# Editing a minibinder against an eL8/eL30/eS12/Gadd45 domain protein

The target is a ribosomal protein eL8/eL30/eS12/Gadd45 domain-containing protein from a Clostridiales bacterium.

Target sequence: MEKQTENSRLLLTLGLAARAGALIYGTDMVCAALRRAKGAPLLVIEASDTSANTRKKLTDKCRHYKVRHIVVPHSMAALGRALGKGALAAVGIVDREFCRAVEKQLDGWRDSDEG

Starting binder: SAIRSIINALELMIEVLEELLKSIEDGDGDDDEYIKDIIELMEELMEIFERRLKKLAKSGSVSDSDKKERKIAEKLLERIRKLIKEIKKARKKQ

Here is the predicted structure of the unmutated complex.
């Protein structure tokens, strides 16, 4: 897929966010954090190869709390590697500036498909 | 610490930029749009980290250790600025 370069930018951005302490890691922690009045995830990123149960749980929770949820074309192994973790199904971005940086990457990726 | 987290991120940014500059100088045919995207990301992140360092300096929780780490972070930011300039210069020679 000709999106390889843009996909690498996404993983780099998430890795930098991780280093800056801007992420919550893992399905259970993300779902719990969605309930917070302060410090809740602003954006949820999910790997491509998660189970149907994980996908449904995150989809339902993010829809309920009206938080944007995006499934990215990276495996749990790739997402975990980029973040210095083992295999990882999901992360939540709790930082507004990093959330915008990630969304800008995703919007640019989608815009290039239009173009 | 919050400043140490910023330092860790800046060190990764430098590693990425140094690898990118080396690739350009070696003539590996990097995608020009990819280079542009990385530069834009790095410039955006520098602005974020600069604002955060200024905010931490004003918080009233500035210890001597925090002052030393902030100076390290500022030096890393300056190195990143120089790397970005070198990459832009190297692109034009391509």
């Amino acid at each position: 897929m000709e999106k390889q370069t843009e996909n690498s930018r996404l993983l780099l951005t998430l890795g930098l966010a991780a280093r800056a302490g801007a992420l919550i890691y893992g399905t259970d922690m993300v779902c719990a954090a969605l309930r917070r009045a302060k410090g809740a995830p602003l954006l949820v990123i999910e790997a491509s190869d998660t189970s149907a149960n994980t996908r449904k749980k995150l989809t339902d929770k993010c829809r309920h709390y009206k938080v944007r949820h995006i499934v990215v074309p990276h495996s749990m192994a790739a997402l975990g590697r980029a973040l210095g973790k083992g295999a990882l199904a999901a992360v939540g971005i709790v930082d507004r500036e990093f959330c915008r940086a990630v969304e800008k990457q995703l919007d640019g990726w989608r815009d290039s498909d239009e173009g | 610490s919050a400043i140490r987290s910023i330092i860790n991120a800046l060190e990764l940014m430098i590693e990425v930029l140094e690898e990118l500059l080396k690739s350009i100088e070696d003539g590996d045919g990097d995608d020009d749009e990819y280079i542009k995207d990385i530069i834009e990301l790095m410039e955006e992140l520098m602005e974020i980290f600069e604002r955060r360092l200024k905010k931490l300096a004003k918080s009233g929780s500035v210890s001597d250790s925090d002052k030393k780490e902030r100076k390290i972070a500022e030096k890393l930011l300056e190195r990143i600025r120089k790397l970005i300039k070198e990459i832009k210069k190297a692109r034009k020679k391509q």

Every structure and binding effect described here is a computed prediction, not a measurement.

## Leu12Phe, Asp37Asn and Phe49Arg

Are these edits an upgrade over the starting binder, our first template? No, they're a large predicted downgrade. In the template, binder Leu12 rests on target Leu16 and Arg19, Asp37 forms a salt bridge with target Arg9, and Phe49 lies against target Ala20 and Phe98. The variant has no reliable pose, and the blame can't be divided among its edits.

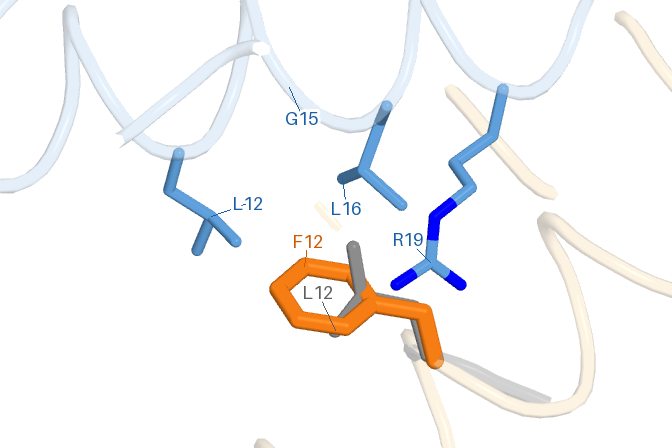
Leu12Phe overlaid on the template's pose near target Leu12, Leu16 and Arg19, with the old side chain gray, the new one orange and target residues blue. Only one of the repeated predictions is pictured each time, with dashes for its possible hydrogen bonds; the text counts only contacts that most of the models share.

## Ala9Lys, Met13Arg and Asp37Asn

Does this trio make the binder stickier? No, it's predicted to be far less sticky. In the template's first helix, Ala9 grazes target Leu16, Arg19 and Ala20, while Met13 sits on Leu16. Positive charges may suit that mostly oily patch poorly, but Asp37 also loses its charge, and there is no trustworthy pose to inspect.

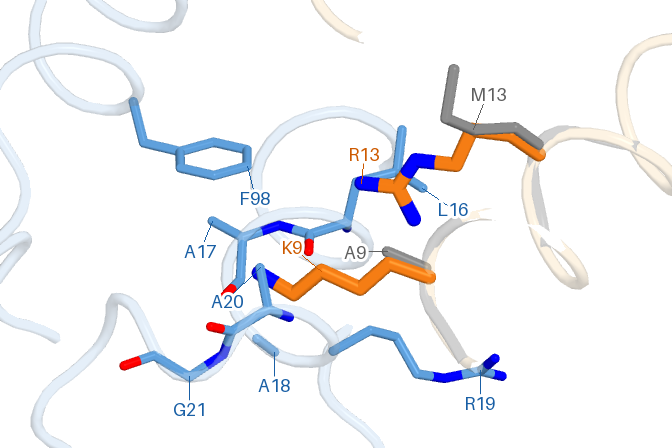
Met13Arg and Ala9Lys overlaid on the template's pose near target Leu16, Arg19 and Ala20.

## Leu45Val

Could you tell me whether Leu45Val improves affinity? Yes, predicted affinity improves greatly. Leu45, in the binder's second helix, touches target Leu16 and Phe98, whereas valine touches only Phe98. Binder Glu44 gains contact with target Ala101, and binder Arg52 leaves Phe98. Perhaps the shorter hydrophobic side chain lets the helix settle more comfortably. This variant becomes the template.

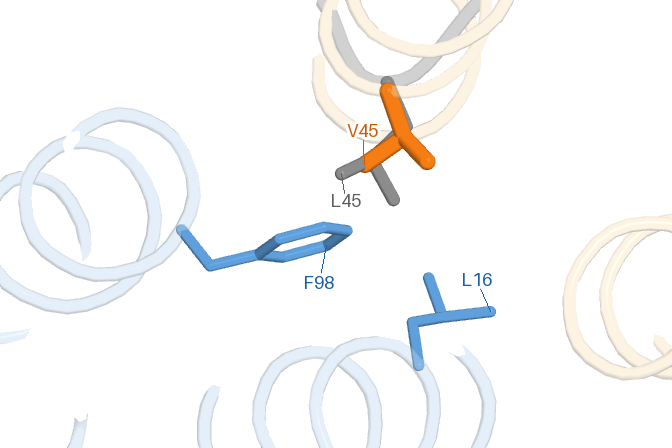
Leu45Val beside target Leu16 and Phe98.

## Ile48Tyr

Ile48Tyr: keep or toss? Either, since predicted binding hardly moves, and the template stays. Binder Ile48 leans on target Glu97. Tyrosine also reaches Phe98 and Asp95, hydrogen bonding to the latter. However, binder Arg52 loses its salt bridges to both acids and Glu44 leaves target Ala101, so gains and losses may cancel.

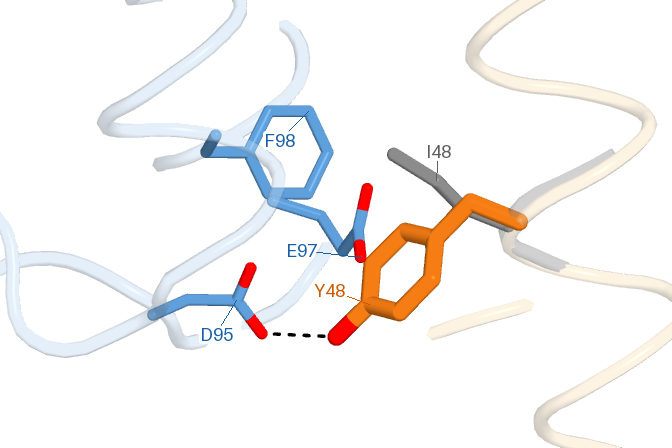
Ile48Tyr among target Asp95, Glu97 and Phe98.

## Phe49Arg

How does Phe49Arg alone compare with the template? It falls far short in predicted affinity. The binder's ring normally covers target Ala20 and Phe98, and with arginine no convincing pose emerges. A charge is probably unwelcome on this nonpolar surface, and this edit could have been enough to sink the first trial.

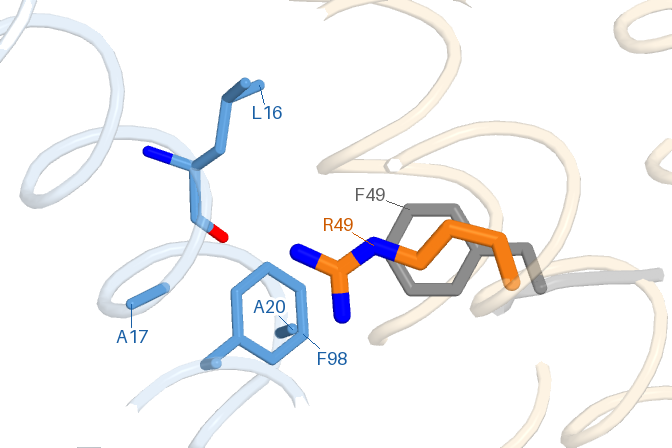
Phe49Arg overlaid on the template's pose near target Leu16, Ala20 and Phe98.

## Tyr34Leu

Is Tyr34Leu an upgrade? No, it's predicted to be a sideways move. Binder Tyr34 touches target Gln4 at the edge of the interface, and leucine touches neighboring Thr5 instead. The aromatic ring seems dispensable, but nothing is gained, so the template is unchanged.

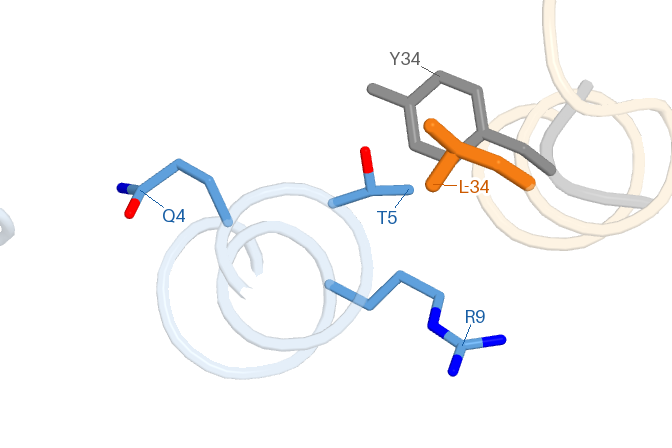
Tyr34Leu near target Gln4, Thr5 and Arg9.

## Ile48Ser

Does Ile48Ser make the binder stickier? No, much less sticky, by prediction. Serine still touches target Glu97, but binder Arg52 loses its salt bridge to that residue and Glu44 leaves target Ala101. Tyrosine incurs those losses harmlessly, so the likelier problem is serine itself: it covers little surface and supports a helix poorly.

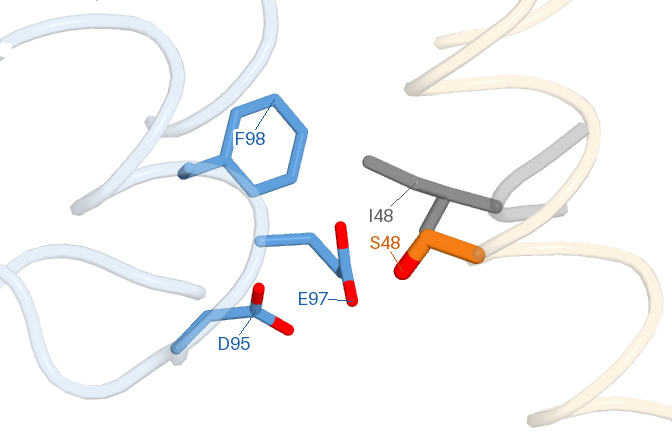
Ile48Ser beside target Asp95, Glu97 and Phe98.

## Phe49Trp

Would you say Phe49Trp improves affinity? No, predicted affinity drops steeply. Tryptophan meets the same target residues as phenylalanine, Ala20 and Phe98. Elsewhere, binder Ala9 parts from target Arg19, and binder Glu44 from target Ala101. The larger ring may prop the two proteins apart.

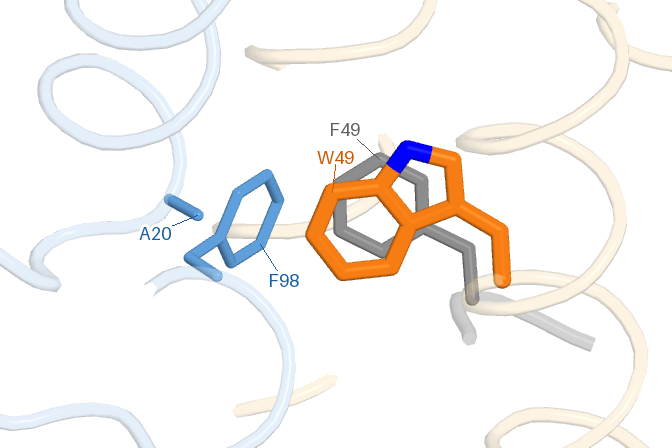
Phe49Trp against target Ala20 and Phe98.

## Phe49Tyr

Phe49Tyr: keep or toss? Toss, because predicted binding worsens sharply. The ring still lies on target Ala20 and Phe98, so the contacts don't explain the drop. With the arginine and tryptophan results, it suggests a snug, nonpolar site that has no place even for an added hydroxyl.

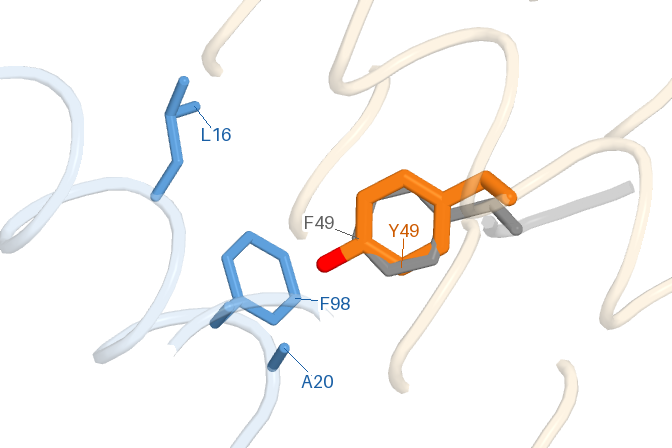
Phe49Tyr near target Leu16, Ala20 and Phe98.

## Asp37Glu

Where does Asp37Glu stand against the template? It matches it closely in predicted affinity. Both acids lie against target Arg9 and form a salt bridge with it. The long, flexible arginine can presumably accommodate either length, and the template keeps Asp37.

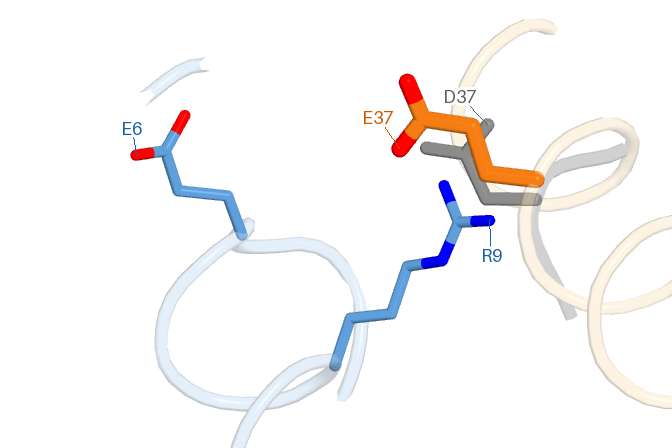
Asp37Glu near target Glu6 and Arg9.

## Ile38Leu, Glu40Leu and Val45His

Is this set an upgrade? No, the prediction is a severe downgrade. Binder position 38 only brushes target Leu12 either way, and position 40 gives up a faint contact with target Arg9. His45 reaches target Thr13 and Leu16 as well as valine's partner, Phe98, while binder Leu41 loses Thr13 and Glu44 loses target Ala101. A bulkier, polar residue where shrinking helped is the natural suspect, though this trial doesn't isolate it.

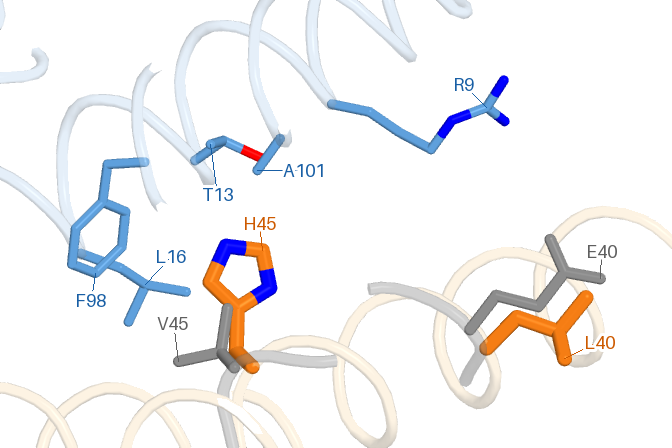
Val45His and Glu40Leu near target Arg9, Thr13, Leu16 and Phe98.

## Ile48Arg

Does Ile48Arg make the binder stickier? No, it's modelled as far less sticky. Replacing the isoleucine on target Glu97 with a positive charge sounds attractive, yet no dependable pose results. Binder Arg51 and Arg52 already serve this acidic patch in the starting design, so another arginine may just crowd like charges together.

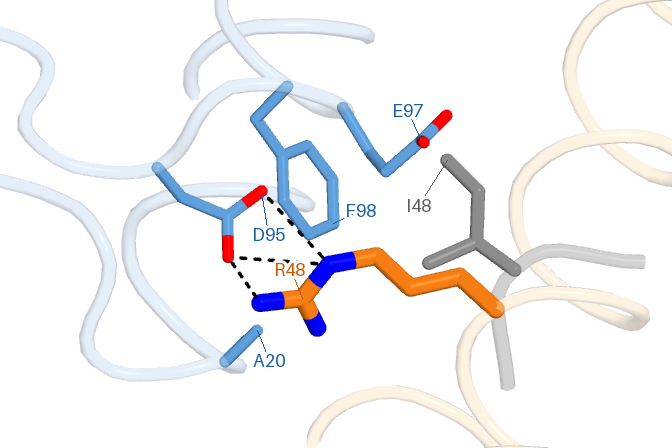
Ile48Arg overlaid on the template's pose near target Asp95, Glu97 and Phe98.

## Ser5Asn and Asn8Ser

Can you tell me whether this pair improves affinity? Yes, predicted affinity improves. Binder position 5 rests on target Ala20 before and after. Ser8 keeps Asn8's packing and backbone hydrogen bond with target Arg19 and adds a further hydrogen bond to it, while binder Tyr34 picks up target Thr5. The new bond is a plausible cause, though neither edit is tested alone. Both join the template.

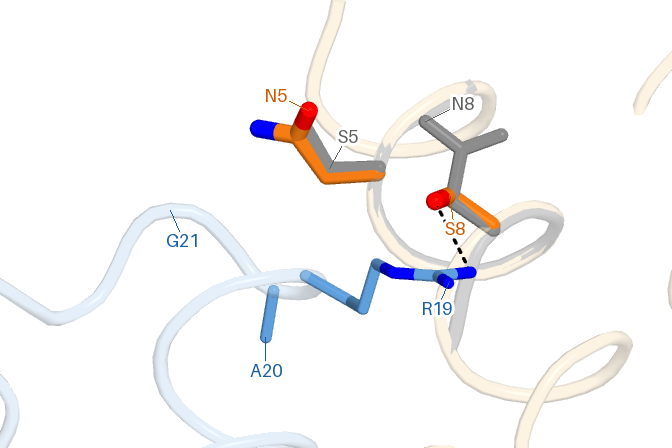
Ser5Asn and Asn8Ser beside target Arg19, Ala20 and Gly21.

## Tyr34Glu, Asp37Lys and Arg91Ile

These three edits: keep or toss? Keep, as predicted binding improves. Binder Glu34 retains tyrosine's contact with target Thr5 and forms a salt bridge with target Arg9. Lys37 still lies against Arg9, but brings a like charge where aspartate made a bridge. Binder Ile38 gains contact with Arg9, and Leu41 loses target Leu16. Position 91, in the third helix, has no lasting target contact in either form.

The acid may simply serve Arg9 better from position 34, but the credit belongs to the group, and all three edits enter the template.

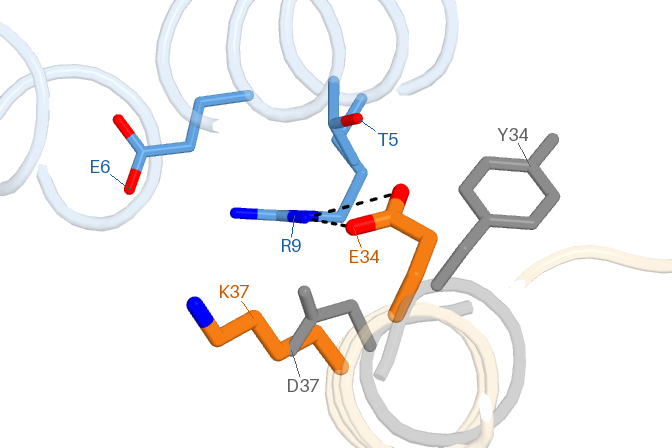
Asp37Lys and Tyr34Glu around target Thr5, Glu6 and Arg9.

## Lys37Gln

How does Lys37Gln measure up to the template? Its predicted affinity is a close match. Glutamine keeps the contact with target Arg9 and removes the like charge. That repulsion apparently costs little, perhaps because water screens it and binder Glu34 already pairs with the arginine. Lys37 stays.

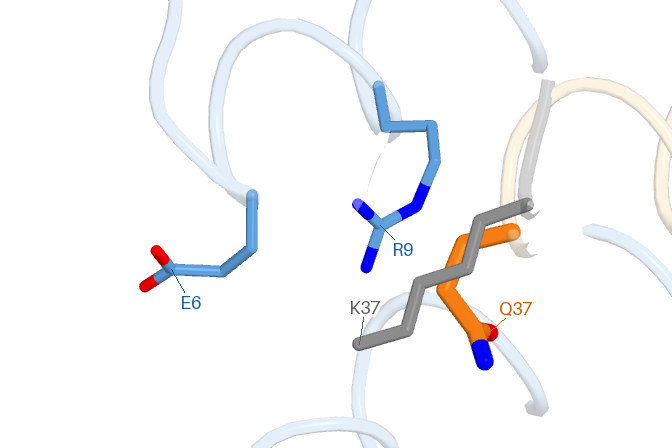
Lys37Gln near target Glu6 and Arg9.

## Ile48Lys

Is Ile48Lys an upgrade? No, it's a big predicted downgrade. Lysine keeps isoleucine's contact with target Glu97, reaches Phe98 and forms salt bridges with Asp95 and Glu97. Meanwhile binder Arg52 loses its bridge to Glu97, and Glu44 leaves target Ala101. Lysine may be competing for acids that already have partners. Taken together, the variants here suggest that position 48 needs uncharged bulk.

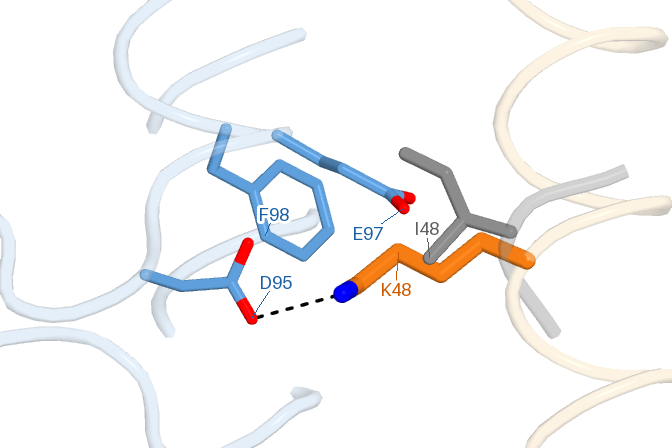
Ile48Lys among target Asp95, Glu97 and Phe98.

## Ile38Val

Does Ile38Val make the binder stickier? No, it's predicted to be about equally sticky. Valine lies against target Arg9 just as isoleucine does, so the extra carbon seems to contribute little. The template keeps Ile38.

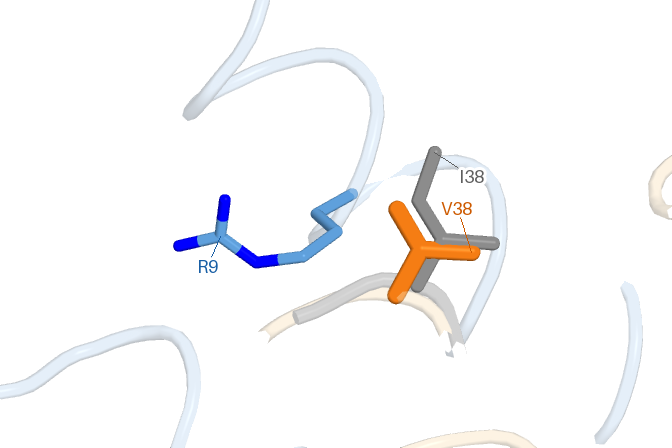
Ile38Val beside target Arg9.

## The final design and what the target wants

The best design carries Ser5Asn, Asn8Ser, Tyr34Glu, Asp37Lys, Leu45Val and Arg91Ile. It is predicted to bind far better than the starting binder, with a confidently modelled interface.

Final binder: SAIRNIISALELMIEVLEELLKSIEDGDGDDDEEIKKIIELMEEVMEIFERRLKKLAKSGSVSDSDKKERKIAEKLLERIRKLIKEIKKAIKKQ

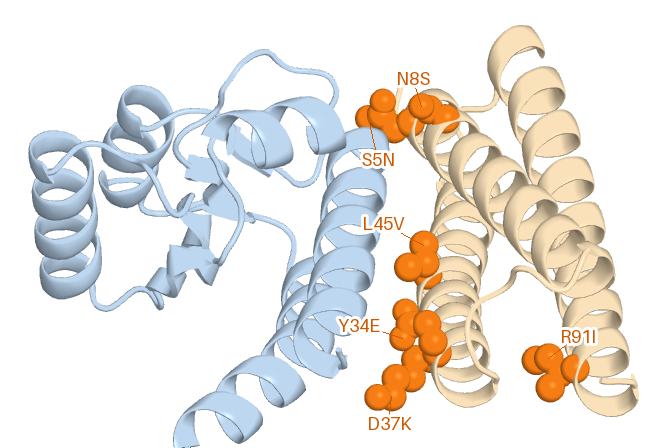
The whole final complex, with the target pale blue, the binder pale orange and side chains that differ from the start as orange spheres.

The predictions favor a closely fitted hydrophobic center. Against target Phe98, binder position 45 does best with a small valine, and position 49, which also covers Ala20, with phenylalanine. Binder Leu12, Met13, Val16, Leu41 and Met42 cover the stretch containing target Leu12, Thr13 and Leu16, though none is tested alone. Position 48, on target Glu97, favors a substantial uncharged side chain such as isoleucine or tyrosine.

Around that center, the predictions favor polar partners. Binder Ser8 hydrogen bonds to target Arg19, with Asn5 nearby on Ala20. Binder Glu34 pairs with target Arg9, Glu44 with Lys104, Arg51 with Glu97, and Arg52 with both Asp95 and Glu97. Positions 34, 37 and 38 are comparatively forgiving.

The predictions argue against extra bulk or polarity at binder position 49, a tiny or positive side chain at 48 and, less directly, histidine at 45 or positive charges at 9 and 13. Fit appears to matter more than added contacts: Lys48 makes new salt bridges and is predicted to bind far worse, while Val45 gives up a contact and is predicted to bind far better.